Engineer: The target is the transcriptional regulator MraZ: MFMGEYQHTIDAKGRMIVPAKFREGLGEQFVLTRGLDQCLFGYPMHEWKQIEEKLKALPLTKKDARAFTRFFFSGATECELDKQGRVNIASSLLNYAKLEKECVVIGVSNRIELWSKVIWEQYTEEQEDSFAEIAENMIGFDI
The starting design is a 65-residue minibinder: SFKGMSREERKRELRRIMAPRLTKQAEELIRDFRRRAAAGELSHKQGIRFAGLFMEIMTALNALQ

Co-folded model of the target and the binder:
């Protein structure tokens, strides 16, 4: 269970300290991947494996599975925490999420999310302004 | 209806109703992804969004367990 919001920085080598409260839940190995809305999703390995298993269990043609699997896995990297609790973030993920220096790390139940501080602040402001529209739509597909 | 059910019975009934719907949504999402990709109507950014939405649906399925 991950909860809370923490501010950290990324160093010149693309490493970020993971909040101490999240380290036990993530374990020594976890997955960072592209998230929604220009953030990164961070999954404990056991949660990632459950998602992977559900993808494999879908009754899809080999063509459908191959095309989608390419997008799904190509953005994912297996990560380790070093002895100081830092993660090295792949440059492609830094670029995707526009992670330069100041980051916000949040807990979202079974995962963590890494946001640029600027993008996170814009996102939270837009959610307040869009509350009525979100309530009317009910679904996040093709909005 | 959930009226008269225990907490565990309500969770089991919710799983029975929702899991097939979420599974169908995941299948439709991936088919829509492929259809758009084959038609040349899917940008790289949109493909990433499809993968993110799939992870959301799987998270909801995991929560029903």
């Amino acid at each position: 269970m991950f909860m809370g919001e923490y501010q950290h920085t990324i160093d010149a080598k693309g490493r970020m300290i993971v909040p101490a409260k999240f380290r036990e839940g993530l374990g020594e190995q976890f997955v960072l991947t592209r998230g929604l809305d220009q953030c990164l999703f961070g999954y404990p390995m056991h949660e990632w494996k459950q998602i992977e298993e559900k993808l494999k269990a879908l009754p899809l043609t080999k063509k459908d599975a191959r095309a989608f699997t390419r997008f799904f896995f190509s953005g994912a990297t297996e990560c380790e925490l070093d002895k100081q609790g830092r993660v090295n973030i792949a440059s492609s993920l830094l670029n995707y999420a526009k992670l330069e220096k100041e980051c916000v790390v949040i807990g979202v139940s079974n995962r963590i999310e890494l946001w640029s501080k600027v993008i996170w602040e814009q996102y939270t402001e837009e959610q307040e302004d869009s509350f009525a529209e979100i309530a009317e739509n009910m679904i996040g597909f093709d909005i | 209806s959930f009226k008269g059910m225990s907490r565990e019975e309500r969770k089991r009934e919710l799983r029975r109703i929702m899991a097939p719907r979420l599974t169908k949504q995941a299948e439709e999402l991936i088919r829509d992804f492929r259809r758009r990709a084959a038609a040349g109507e899917l940008s790289h950014k949109q493909g990433i969004r499809f993968a993110g939405l799939f992870m959301e649906i799987m998270t909801a399925l995991n929560a029903l367990q």
Where do they meet?

Analyst: Two binder helices cover a hydrophobic target patch around Ile51, Phe68, Phe71 and Phe72, bordered by charged residues. All structures and outcomes here are computed, with no confirmation by experiment.

Engineer: Binder Phe33 rests against target Ala67, Phe68 and Phe71. Would binding be better or worse after changing phenylalanine 33 to isoleucine?

Analyst: Far worse, the prediction says. No reliable placement emerges; isoleucine probably cannot replace the ring against this aromatic surface.

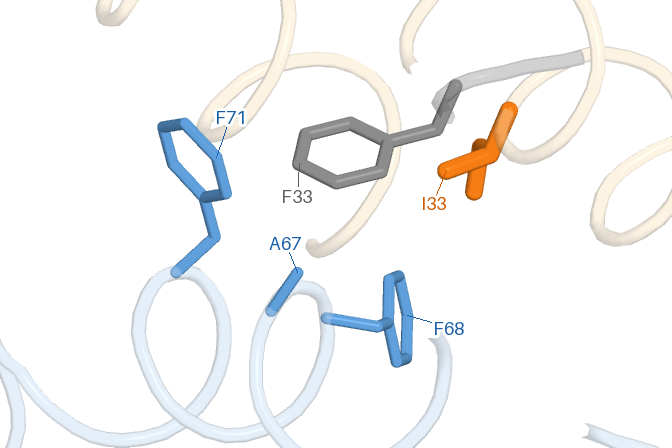
Phenylalanine 33 (gray) to isoleucine (orange), with target Ala67, Phe68 and Phe71 (blue). The close-ups each come from a single predicted structure, whose polar contacts are dashed; only those that persist from model to model count as bonds in the text.

Engineer: Binder Glu56 touches target Leu36 and forms a salt bridge with Arg111. True or false: glutamate 56 to phenylalanine changes binding very little.

Analyst: False; predicted binding deteriorates. The pose is uncertain, but an uncharged ring cannot keep that salt bridge.

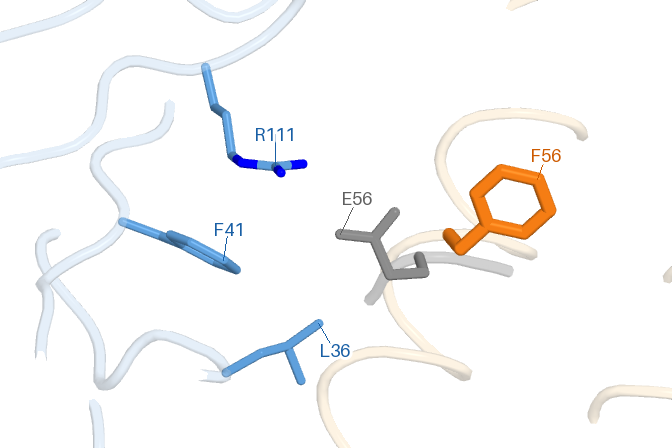
Glutamate 56 to phenylalanine, with target Leu36, Phe41 and Arg111.

Engineer: Binder Ile30 contacts target Leu60, Asp64 and Phe68; Ile48 meets target Arg34 and Tyr96; Arg49 grazes target Leu36. Could isoleucine 30 to threonine, isoleucine 48 to valine and arginine 49 to leucine together boost binding?

Analyst: No, they are predicted to reduce it. Lost hydrophobic packing is plausible, but the pose is unreliable and no single replacement can be blamed.

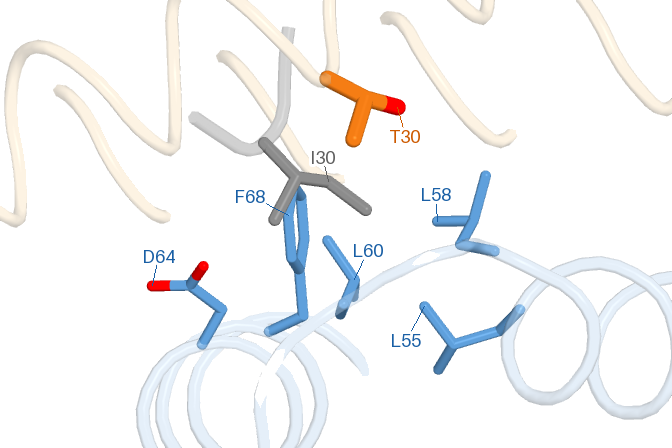
Isoleucine 30 to threonine, with target Leu60, Asp64 and Phe68.

Engineer: Binder Arg34 lies against target Lys63 and forms a salt bridge with Asp64. What does arginine 34 to glycine do to affinity?

Analyst: It raises predicted affinity, giving the best design so far. Glycine only brushes target Asp64, while binder Thr59 and Asn62 gain hydrogen bonds to target Asn110 and Gln50, respectively. Relieving repulsion from target Lys63 may outweigh the lost bridge.

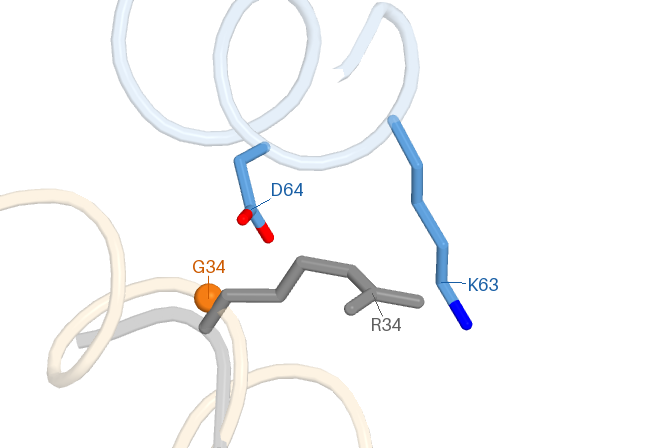
Arginine 34 to glycine, with target Lys63 and Asp64.

Engineer: Building on Gly34, binder Met58 touches target Ile51 and Lys54. Would a candidate changing methionine 58 to leucine lose grip?

Analyst: Yes, its modelled grip loosens. Leucine keeps both partners, but binder Leu61 loses target Lys54. A branched side chain may fit less easily here.

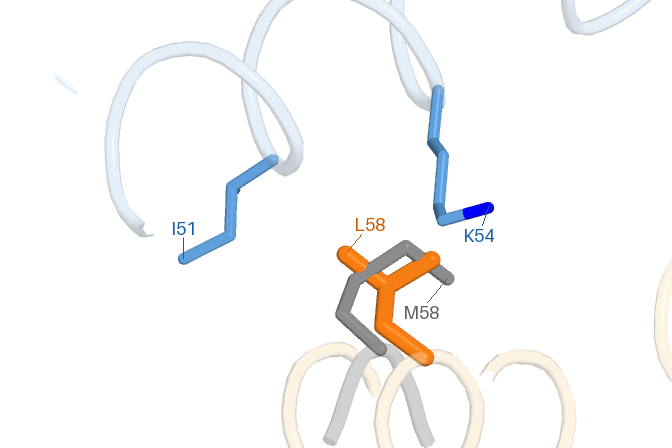
Methionine 58 to leucine, with target Ile51 and Lys54.

Engineer: Binder Glu27 sits against the target loop at Leu58 and Pro59. Is glutamate 27 to lysine harmful or helpful?

Analyst: Very harmful in the prediction, leaving no dependable pose. Lysines around that target loop might repel it, though the contacts don't establish this.

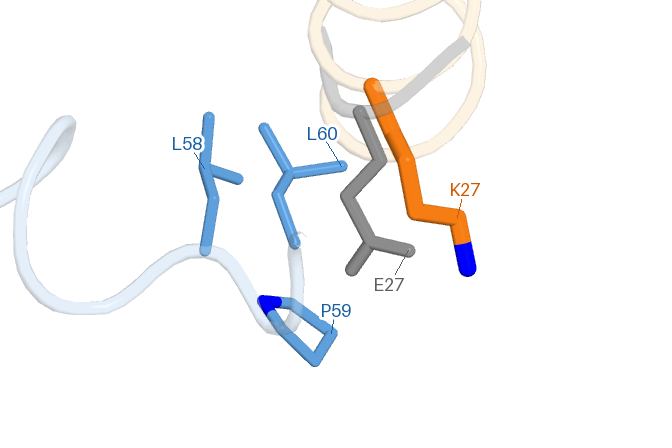
Glutamate 27 to lysine, with target Leu58, Pro59 and Leu60.

Engineer: Binder Ile30 now contacts target Leu60 and Phe68. Would the binder bind better or worse after isoleucine 30 to valine?

Analyst: Neither; binding is expected to be similar. Valine, also hydrophobic and beta-branched, keeps both contacts. Ile30 stays.

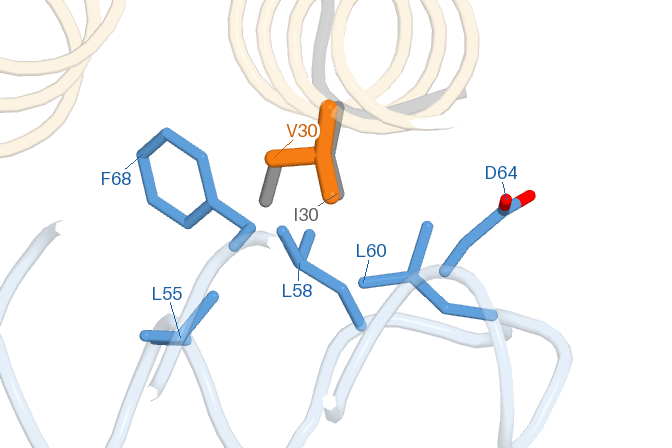
Isoleucine 30 to valine, with target Leu60 and Phe68.

Engineer: Binder Phe50 just reaches target Phe68. True or false: phenylalanine 50 to tryptophan makes little difference.

Analyst: False; computed binding weakens. The ring remains peripheral, while binder Ala51 shifts from target Phe72 to Phe71 and binder Phe54 loses target Ile51. The bulk may disturb neighbouring packing.

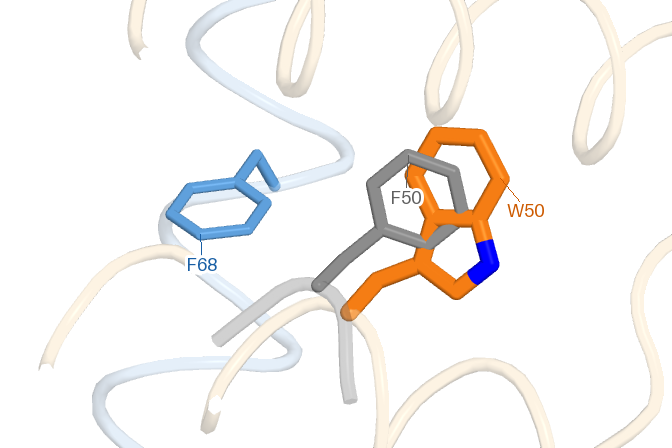
Phenylalanine 50 to tryptophan, with target Phe68.

Engineer: Binder Ile48 nestles among target Arg34, Phe71 and Tyr96. Could isoleucine 48 to phenylalanine strengthen binding?

Analyst: No, predicted binding falls sharply. Those partners remain, but binder His44 loses target Phe71, and Thr59 its hydrogen bond to target Asn110. The ring may nudge the helix aside.

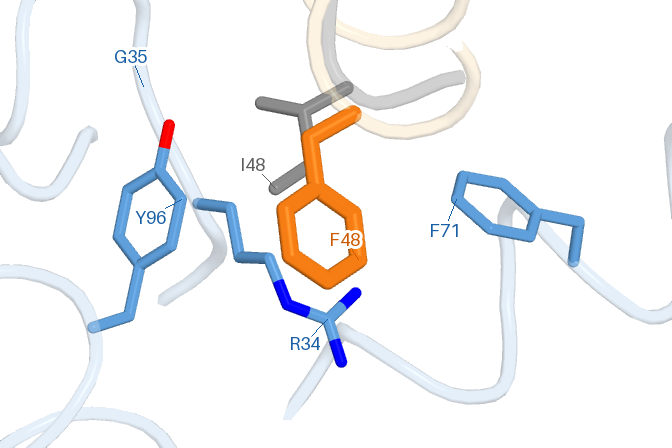
Isoleucine 48 to phenylalanine, with target Arg34, Phe71 and Tyr96.

Engineer: Binder Gly47 skims target Phe71. What does glycine 47 to phenylalanine do to affinity?

Analyst: It greatly lowers predicted affinity, with no convincing pose. There is probably no room for a ring.

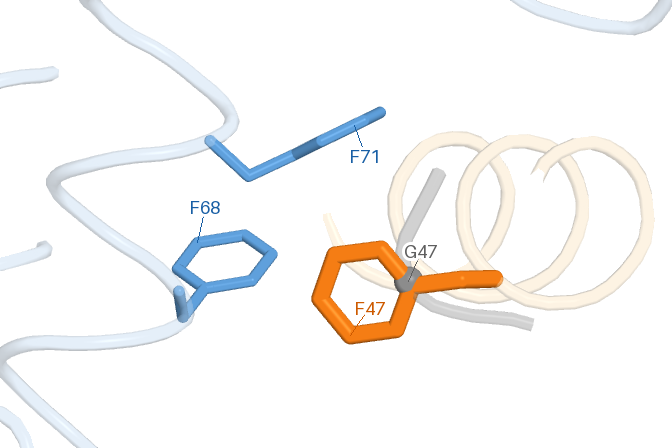
Glycine 47 to phenylalanine, with target Phe68 and Phe71.

Engineer: Binder Ile30 meets target Leu60 and Phe68, Gly34 grazes target Asp64, and Asn62 hydrogen-bonds to target Glu47, Gln50 and Lys54. Would combining isoleucine 30 to leucine, glycine 34 to lysine and asparagine 62 to histidine loosen the grip?

Analyst: Yes, the modelled grip loosens greatly, and placement becomes uncertain. Lysine might restore repulsion from target Lys63, but the effects cannot be separated.

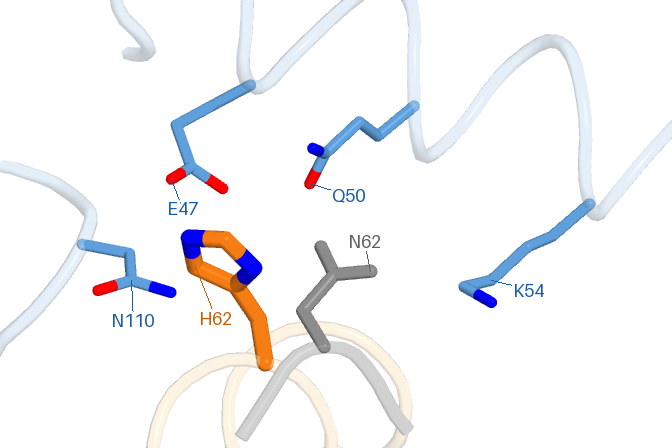
Asparagine 62 to histidine, with target Glu47, Gln50 and Lys54.

Engineer: Back at binder Ile48, against target Arg34, Phe71 and Tyr96, is isoleucine 48 to leucine harmful or helpful?

Analyst: Harmful, by prediction. Leucine keeps those partners, but binder Met55 loses target Thr33 and Phe41, and Asn62 its bond to target Gln50. Shape seems to matter even at equal size.

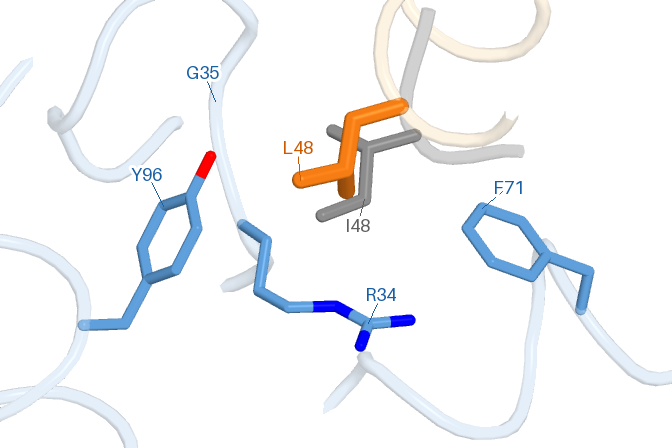
Isoleucine 48 to leucine, with target Arg34, Phe71 and Tyr96.

Engineer: Binder Asn62 hydrogen-bonds to target Glu47, Gln50 and Lys54. Would the binder bind better or worse after changing asparagine 62 to tyrosine?

Analyst: Better, as modelled, so Tyr62 joins the best design so far. It trades those bonds for packing against target Glu47 and Asn110, while binder Thr59 gains a hydrogen bond to target Arg111. The broad ring may cover this edge better.

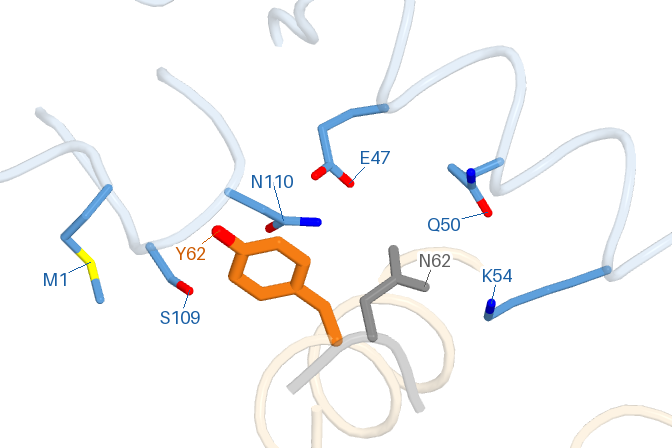
Asparagine 62 to tyrosine, with target Glu47, Gln50, Lys54 and Asn110.

Engineer: Binder Glu56 touches target Leu36 and pairs with Arg111. True or false: glutamate 56 to tyrosine hardly changes binding.

Analyst: False; predicted binding declines. Tyrosine contacts target Leu36, Phe41 and Arg111, but that packing apparently cannot repay the lost salt bridge.

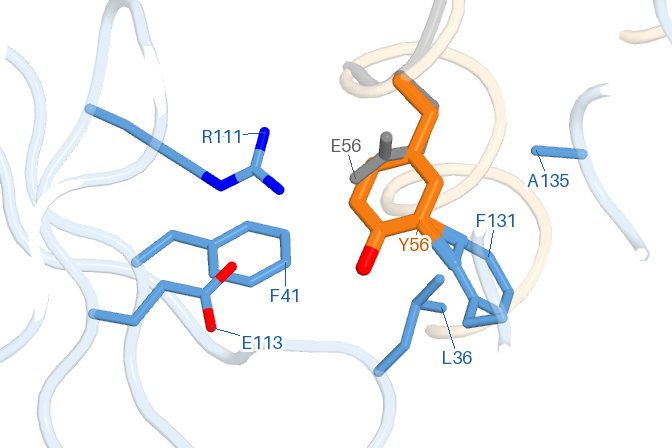
Glutamate 56 to tyrosine, with target Leu36, Phe41 and Arg111.

Engineer: Binder Gly47 lightly contacts target Phe71, while Gly52 and Leu53 brush target Leu36. Could glycine 47 to tryptophan, glycine 52 to leucine and leucine 53 to isoleucine boost binding?

Analyst: No, predicted binding drops steeply, without a trustworthy pose. Crowding at binder position 47 would fit the phenylalanine result, though the other replacements may contribute.

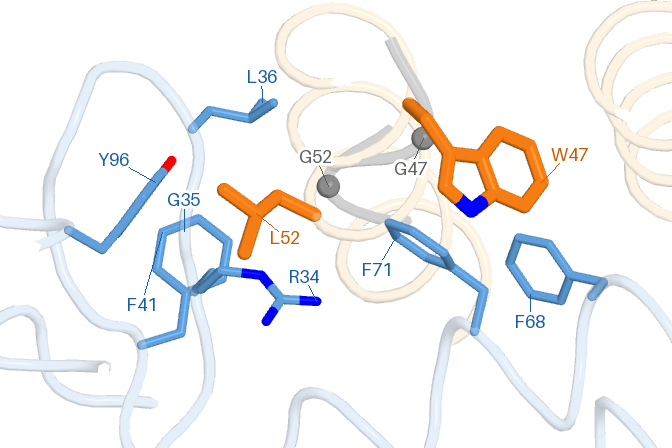
Glycine 52 to leucine and glycine 47 to tryptophan, laid onto the earlier design's pose, with target Leu36 and Phe71.

Engineer: Binder Ile30 still rests on target Leu60 and Phe68. Would a candidate with isoleucine 30 to tyrosine lose grip?

Analyst: Yes, its computed grip is far looser. Tyrosine adds target Leu58, but binder Ile48 loses target Phe71, suggesting the ring alters how the binder sits.

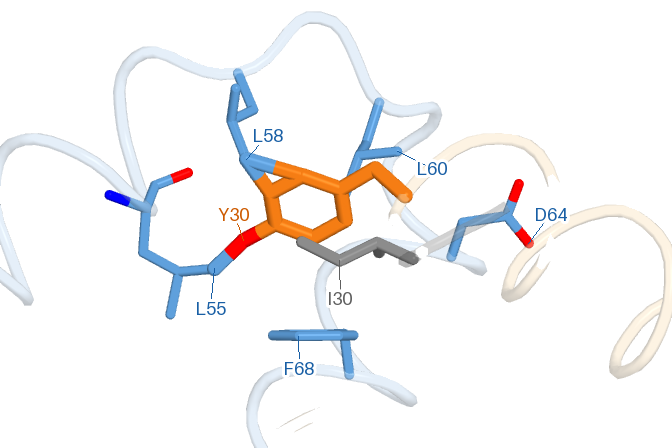
Isoleucine 30 to tyrosine, with target Leu58, Leu60 and Phe68.

Engineer: Binder His44 contacts target Phe71, Phe50 grazes target Phe68, and Met55 meets target Thr33, Phe41, Tyr43 and Phe72. Are histidine 44 to aspartate, phenylalanine 50 to tyrosine and methionine 55 to leucine together harmful or helpful?

Analyst: Helpful in the prediction, and all three carry forward. Binder Asp44 and Tyr50 make only glancing contact, while Leu55 exchanges target Thr33 for Ile51. Leucine may suit that pocket, but no replacement earns the credit alone.

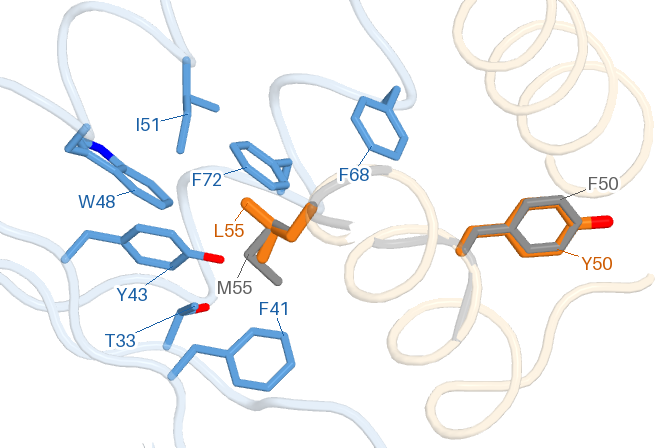
Methionine 55 to leucine and phenylalanine 50 to tyrosine, with target Phe41, Tyr43, Ile51, Phe68 and Phe72.

Engineer: Binder Met58 lies along target Ile51 and Lys54. Is methionine 58 to glutamate harmful or helpful to the complex?

Analyst: Harmful, according to the prediction. Glutamate gains a salt bridge to target Lys54 and a hydrogen bond to Asn110, but repulsion from target Glu47 and a charge beside Ile51 probably cost more.

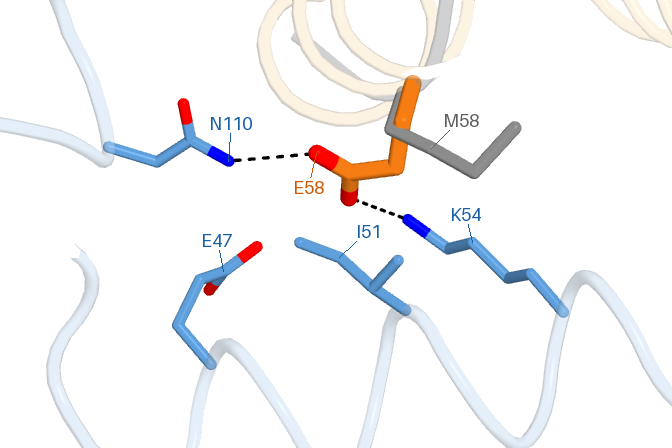
Methionine 58 to glutamate, with target Glu47, Ile51, Lys54 and Asn110.

Engineer: Which candidate is best overall?

Analyst: The one carrying Gly34, Asp44, Tyr50, Leu55 and Tyr62, predicted to bind far better than the start: SFKGMSREERKRELRRIMAPRLTKQAEELIRDFGRRAAAGELSDKQGIRYAGLFLEIMTALYALQ

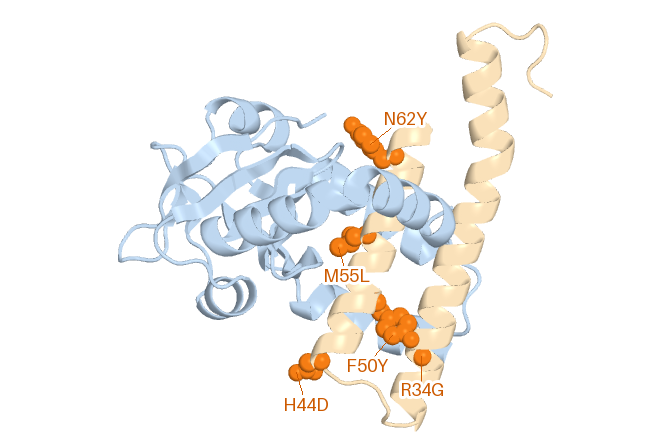
The final complex, with the target pale blue, the binder pale orange and side chains differing from the start as orange spheres.

Engineer: What does MraZ want from a binder?

Analyst: The predictions favor a closely fitted hydrophobic face. On the binder, that means isoleucine or valine at 30, Phe33 and Ile48, with Phe54, Leu55 and Met58 completing the cover over target Ile51, Phe68, Phe71 and Phe72. Around it, they favor binder Glu27 by the target loop, Glu56 and Thr59 facing target Arg111, glycine over arginine at 34, and tyrosine at 62.

They disfavor lysine at binder position 27, aromatic rings at 30, 47, 48 and 56, glutamate at 58, and even the seemingly mild leucine at 48 or 58.